Fitting a nanobody to maltose acetyltransferase

How does a small protein grip a surface that is partly greasy and partly charged? On this maltose acetyltransferase from Corynebacterium, the site mixed aliphatic and aromatic side chains with arginines, acids and backbone polar groups. A binder had to cover the nonpolar parts while repaying the polar ones for the water they lost.

The target sequence was: MIASAGWEIAHPIVVGKQAWLGAGVIVLPGVTIGERAVIGAGSVVTHDIPDDTIAYGNPARVIRTANPHTTYEL

The starting nanobody, 119 residues long, was: QVQLAETGGGLVQPGGARTLSCAASESISQILIMGWYRQAPGKPRELVAEIWLYGTTKYGDSLKGRFTISRDNAANTVNLQMNNLAPEDTALYYCNAEGFGGGGLASYWGQGTQVTVSS

Predicted starting complex, target first:
Amino acid sequence: MIASAGWEIAHPIVVGKQAWLGAGVIVLPGVTIGERAVIGAGSVVTHDIPDDTIAYGNPARVIRTANPHTTYEL
Amino acid sequence: QVQLAETGGGLVQPGGARTLSCAASESISQILIMGWYRQAPGKPRELVAEIWLYGTTKYGDSLKGRFTISRDNAANTVNLQMNNLAPEDTALYYCNAEGFGGGGLASYWGQGTQVTVSS
Repeated sequence: MIASAGWEIAHPIVVGKQAWLGAGVIVLPGVTIGERAVIGAGSVVTHDIPDDTIAYGNPARVIRTANPHTTYEL
Repeated sequence: QVQLAETGGGLVQPGGARTLSCAASESISQILIMGWYRQAPGKPRELVAEIWLYGTTKYGDSLKGRFTISRDNAANTVNLQMNNLAPEDTALYYCNAEGFGGGGLASYWGQGTQVTVSS
């Protein structure tokens, strides 16, 4: 089965410098993964992930930020 | 699973310096986040510093600039350099390690090492 190449030509995936993606991560079209972001193994990344964050899950959620005023997402 | 051992605590004079070290039972190159927290009597535990696998660091709000966290992969330790210590820095300092597990981050703690700043 051929997926049409035209379905993806407007939706690049961008992975920032020093990003770390665990084994088996799936990144959907059009997603930007920020610089130094960490994606836990087995995650499905459906939306942009900011720089200097850790994300995990399906769908991946930010669970840690490198900010002195830490915001916890649950 | 991860066992952590802190060393380097003790009595220090105001203005002094001290390095804390945390040895891990697992290779620190496989540990996503390692860090230092502290707890003074009657106060909640607070972040001092953490370092992520690729070197990203995070410091407690009032501590940045005097304290530096680093990884020493050869010694398999995470170190906290503390400079210009003041009585307000007196606390029990805990090493912490975090990694993925159980549908999120799993956390492991050392038993702590006491730092006491007094004249």

Positions are numbered sequentially along each chain, without an antibody numbering scheme. All structures and effects on binding here were computed, not measured, and may be mistaken.

In the starting model, the binder's E50 and E98 formed salt bridges with the target's R64, and nonpolar residues from all three CDR loops lay against the target. Each round altered the best design so far, the working design.

Round 1 changed Y to G at position 59, G to D at 103 and L to I at 105. Y59 had no stable contact, G103 grazed the target's Y56, and L105 rested on the target's I63. The variant underperformed in silico. It had no reliable binding pose, so neither the contacts nor any single change could account for the loss.

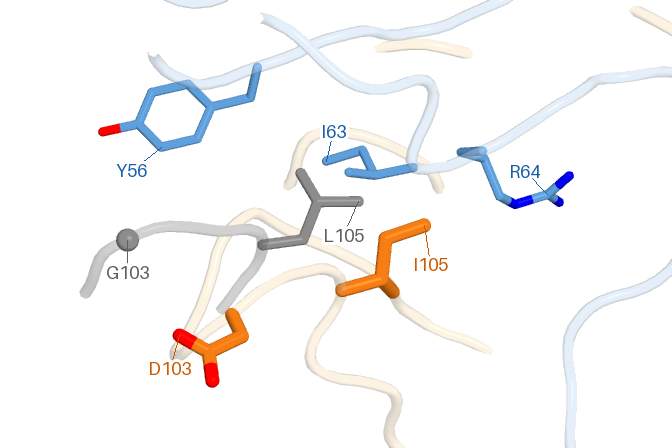
L to I at 105 and G to D at 103 near the target's Y56, I63 and R64, with old side chains gray, new ones orange and target residues blue. Throughout, dashed lines are the polar contacts of just the one model drawn; the description keeps to bonds found in a majority of the models.

Round 2 changed I to V at position 33, Y to T at 54 and G to E at 104. I33 had leaned on the target's I54 and R64, Y54 had packed against and hydrogen-bonded to its W20, and G104 had brushed its Y56. The prediction was about level. The pose shifted, V33 kept only R64, and T54 made glancing contacts, while the binder's Q30 and L53 took up W20. Gains and losses may have cancelled.

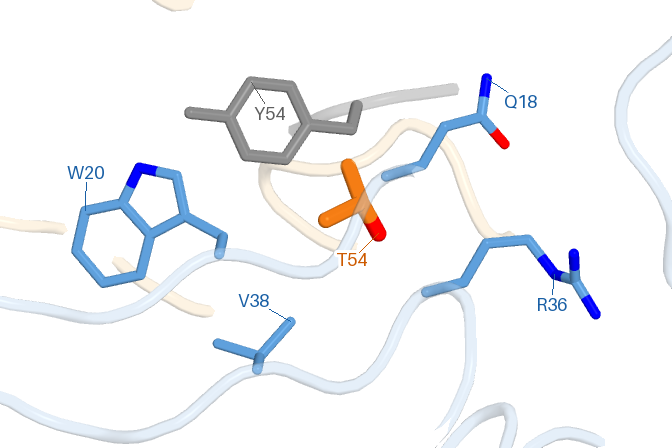
Y to T at 54, with the target's Q18, W20, R36 and V38.

Round 3 changed G to R at position 104, where glycine just reached the target's Y56. The variant held even in silico. The arginine found no lasting partner, suggesting that it faced solvent.

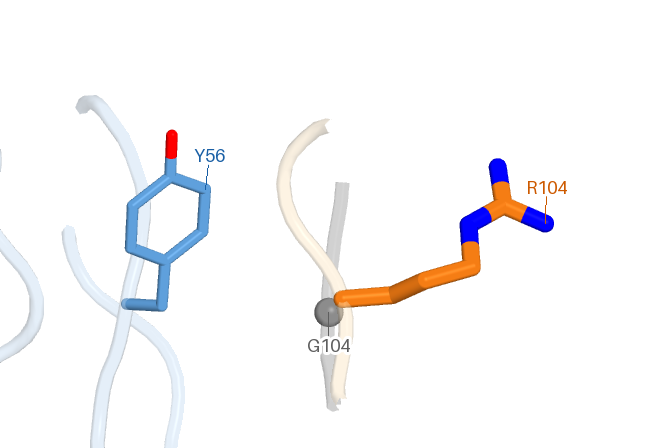
G to R at 104, with the target's Y56.

Round 4 changed W to M at position 52. This CDR2 tryptophan lay across the target's D52, T53, I54, R64, T65 and A66. The result was a predicted loss, and no dependable pose emerged. A thin, flexible methionine probably could not replace a broad, rigid ring.

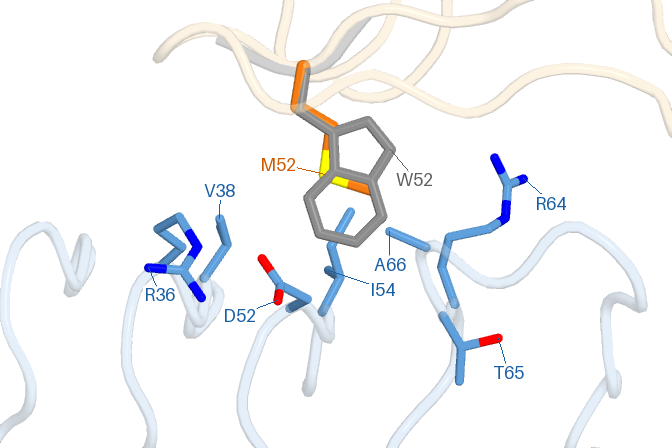
W to M at 52, laid onto the earlier pose, with target residues including D52, I54, R64 and A66.

Round 5 changed L to I at position 32, Y to F at 59 and G to V at 104. L32 had sat on the target's V38 and I54, Y59 had lacked a steady partner, and G104 had skimmed the target's Y56. Little changed in the prediction. I32 kept the leucine's partners and F59 reached the target's Y72, but the pose moved and the binder's K58 lost a hydrogen bond. It looked like an even trade.

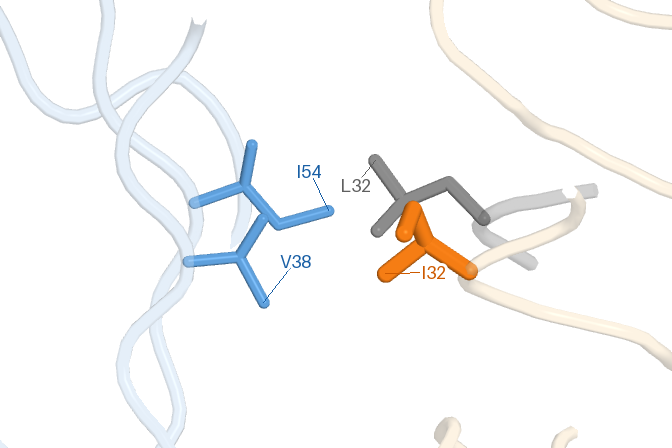
L to I at 32, with the target's V38 and I54.

Round 6 changed K to T at position 58, G to D at 103 and G to E at 104. K58 had hydrogen-bonded to the backbone of the target's T65 and touched A66, while both glycines lightly met its Y56. The variant roughly matched the working design in silico. T58 bonded to the backbone of A66 instead, D103 settled against Y56, and E104 found no steady partner. One backbone bond apparently stood in for another.

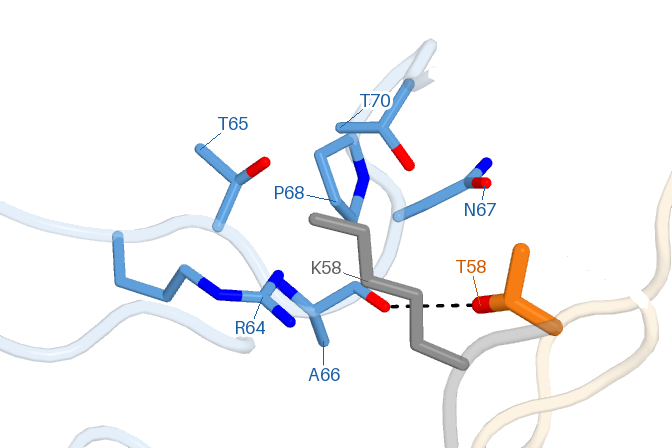
K to T at 58, with the target's R64 through P68 and T70.

Round 7 repeated K to T at 58 and G to D at 103, giving up the same contacts, and added S to E at 107, where serine had no regular partner. Again the prediction was a draw. T58 bonded to the target's A66 backbone and lay along A66, N67 and P68, but the new acids only grazed the target, which may be why they brought no evident benefit.

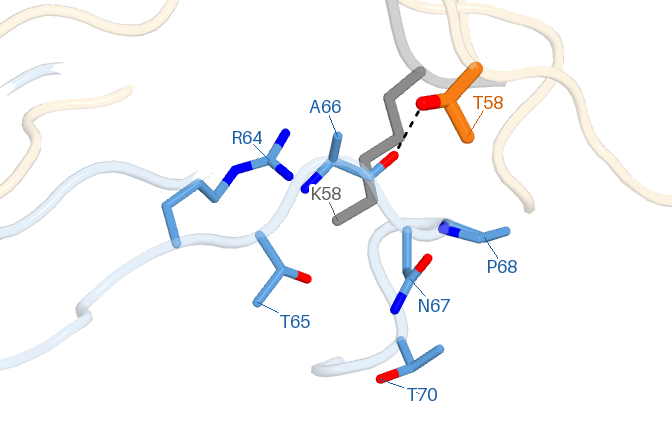
K to T at 58, with target residues including T65, A66, N67 and P68.

Round 8 changed Y to T at position 54 alone, removing the tyrosine's packing and hydrogen bond with the target's W20. This brought a large predicted gain and became the working design. T54 lay against the target's R36 and hydrogen-bonded to its backbone, and the binder's L53 now covered W20. The smaller residue probably let CDR2 sit closer. The same change had shown no net benefit in round 2, so its companions there may have masked it.

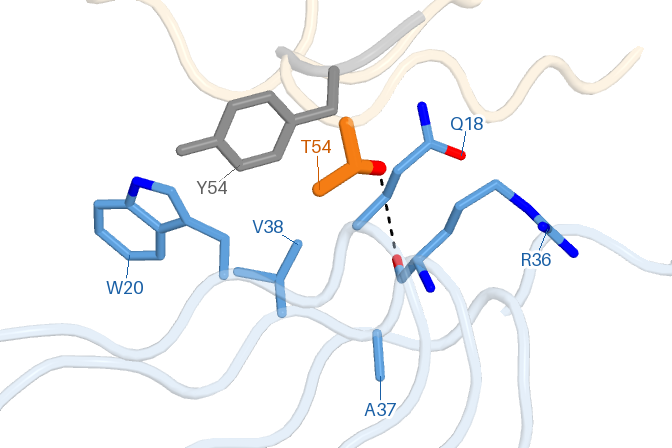
Y to T at 54, with the target's Q18, W20, R36, A37 and V38.

Round 9 changed L to Y at position 32, where leucine rested on the target's V38 and I54. The variant underperformed badly in silico. Y32 reached the target's W20, V38 and G40 and bonded to the backbone of A41, but the pose shifted and the binder's F100 lost V38, G40 and I54. The new ring seemed to win its contacts by displacing a neighbour.

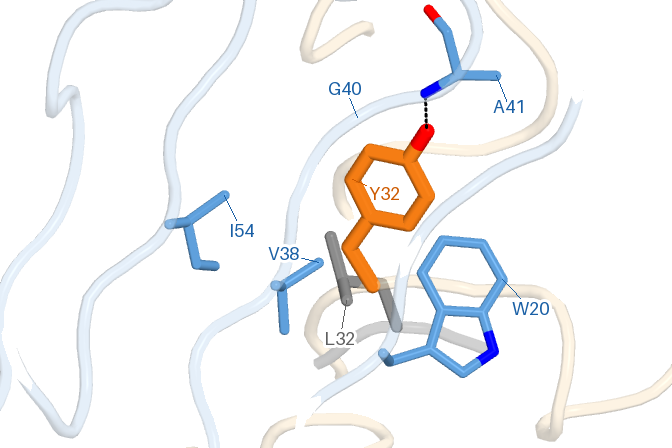
L to Y at 32, with the target's W20, V38, G40, A41 and I54.

Round 10 tried W to M at position 52 in the new working design, again removing the ring that spanned the target's I54 and R64. The predicted loss was large, with no trustworthy pose. Two backgrounds now suggested that this tryptophan was an anchor.

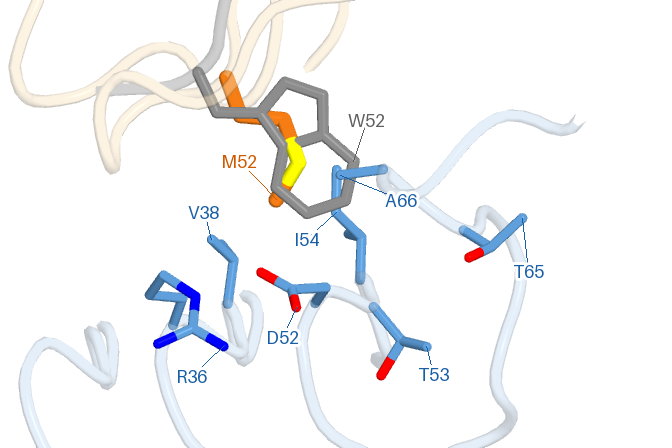
W to M at 52, with target residues including D52, T53, I54, T65 and A66.

Round 11 changed G to L at position 104, at the fringe of the target's Y56. The computed outcome was essentially unchanged. Leucine touched Y56 just as faintly, consistent with a position too peripheral to matter much.

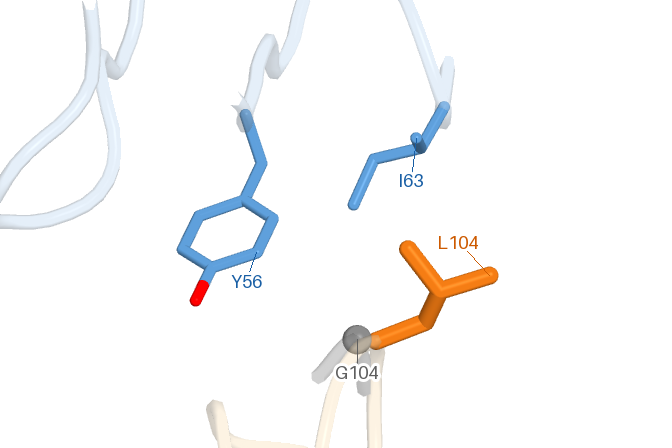
G to L at 104, with the target's Y56 and I63.

Round 12 changed L to T at position 32, L to I at 53 and T to I at 57. On the target, L32 had covered V38 and I54, L53 had met W20, and T57 had brushed A66. The trio outperformed the working design in silico, and all were carried forward. T32 loosened its hold on V38 and I54, I53 stayed on W20, and I57 had no stable contact. These contacts did not explain the gain, and no single change could be credited.

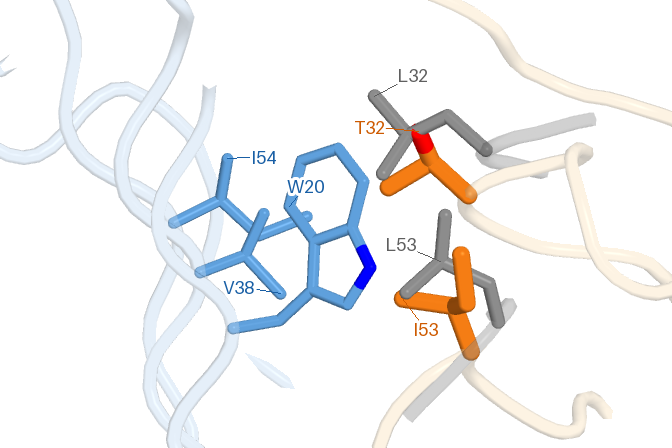
L to T at 32 and L to I at 53, with the target's W20, V38 and I54.

Round 13 changed T to N at position 32, where threonine scarcely touched the target's V38 and I54. A predicted gain followed, and the asparagine was kept. N32 lay against the target's W20, while farther off the binder's I57 and Y59 met the target's T71, and the binder's D61 hydrogen-bonded to its H69. A compact amide may have reached W20 without the crowding that tyrosine caused.

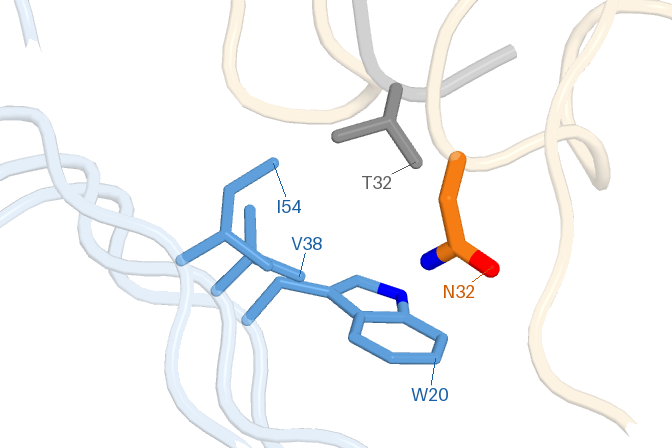
T to N at 32, with the target's W20, V38 and I54.

Round 14 changed T to D at position 54. By now the threonine packed on the target's W20 as well as R36, and still bonded to the R36 backbone. The variant fell far behind in silico and had no reliable pose. An acid beside an arginine looks attractive, but aspartate lacks threonine's methyl and its hydrogen-bond-donating hydroxyl, and burying a charge here was probably costly.

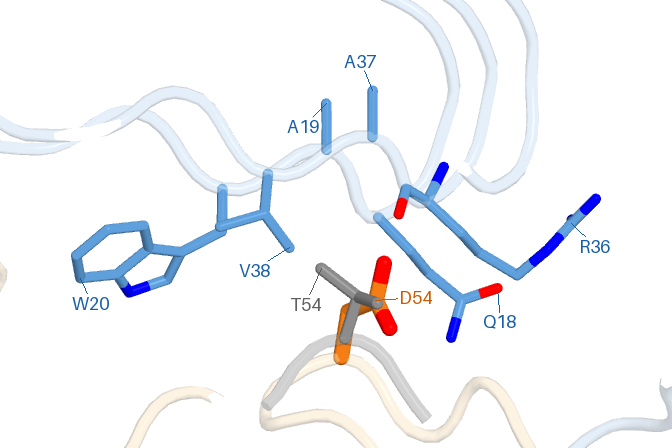
T to D at 54, laid onto the earlier pose, with target residues including W20, R36 and V38.

Round 15 changed L to F at position 105, where leucine lay on the target's I63. A large predicted loss resulted. F105 reached the target's I54 as well as I63, but the binder's N32 and T54 left W20, and its K58 lost the bond to the target's T65. The bulkier ring may have pried other parts of the interface apart.

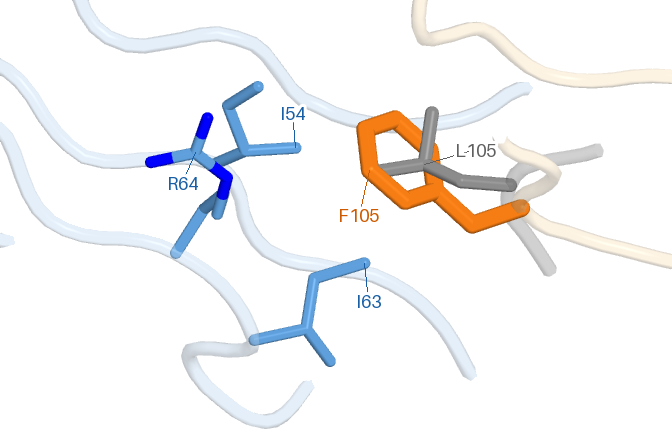
L to F at 105, with the target's I54, I63 and R64.

Round 16 changed G to L at position 55, T to A at 56 and G to A at 103. G55 had shared a backbone hydrogen bond with the target's E73, T56 had packed on and bonded to its D52, and G103 had grazed its Y56. The variant underperformed by a wide margin in silico. L55 and A56 met the target's L74 and Y72 instead, A103 had no steady contact, and the binder's I57 lost its backbone bond to the target's T71. Disrupted strand-like pairing was a plausible cause, though the changes could not be separated.

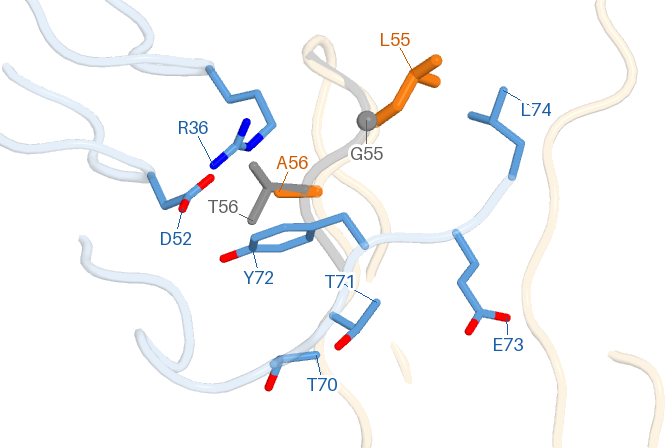
T to A at 56 and G to L at 55, with target residues including D52, T71, Y72, E73 and L74.

Round 17 changed I to R at position 33, where isoleucine nestled against the target's I54 and R64. The predicted loss was large, and no convincing pose remained. The change likely forced a positive charge into a nonpolar contact beside the target's own arginine.

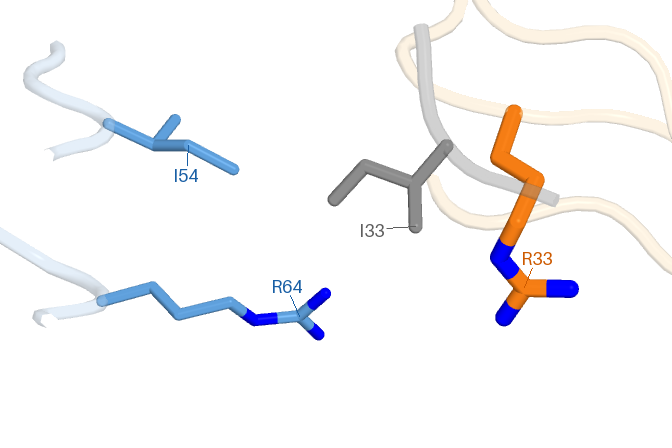
I to R at 33, with the target's I54 and R64.

The best design overall came from round 13. It carried N32, I53, T54 and I57, had a confidently modelled interface, and far outperformed the starting nanobody in silico.

Its sequence was: QVQLAETGGGLVQPGGARTLSCAASESISQINIMGWYRQAPGKPRELVAEIWITGTIKYGDSLKGRFTISRDNAANTVNLQMNNLAPEDTALYYCNAEGFGGGGLASYWGQGTQVTVSS

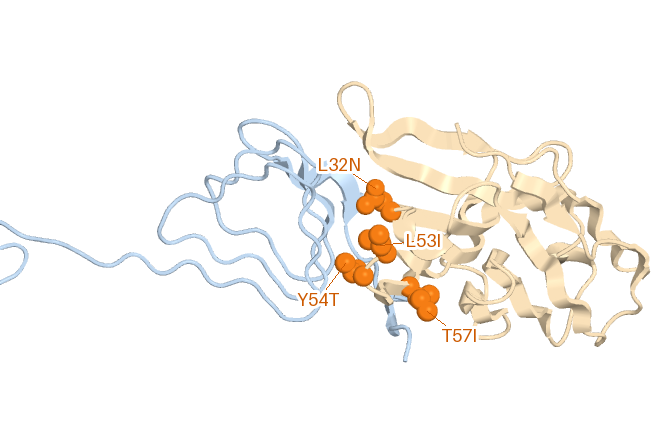
The final complex, with the target pale blue, the binder pale orange and side chains that differ from the start as orange spheres.

So what did this target want? At the centre, the predictions favored the binder's broad W52 and nonpolar I33 over the target's I54 and R64. The binder's E50 and E98 paired with that arginine, and F100 covered the target's G40, I54 and Y56, although those binder positions were never varied. Around the target's W20 and R36, the predictions favored compact binder side chains: asparagine at 32, an aliphatic residue at 53 and, most clearly, threonine at 54. They also favored leaving leucine at 105 and keeping the binder's G55 to I57 paired with the target's T71 to E73, with T56 bonded to the target's D52. Position 104 tolerated varied chemistry without evident reward. The things to avoid, by these predictions, were aromatic bulk at 32, 54 or 105, a positive charge at 33, an acid at 54, and trading away the ring at 52.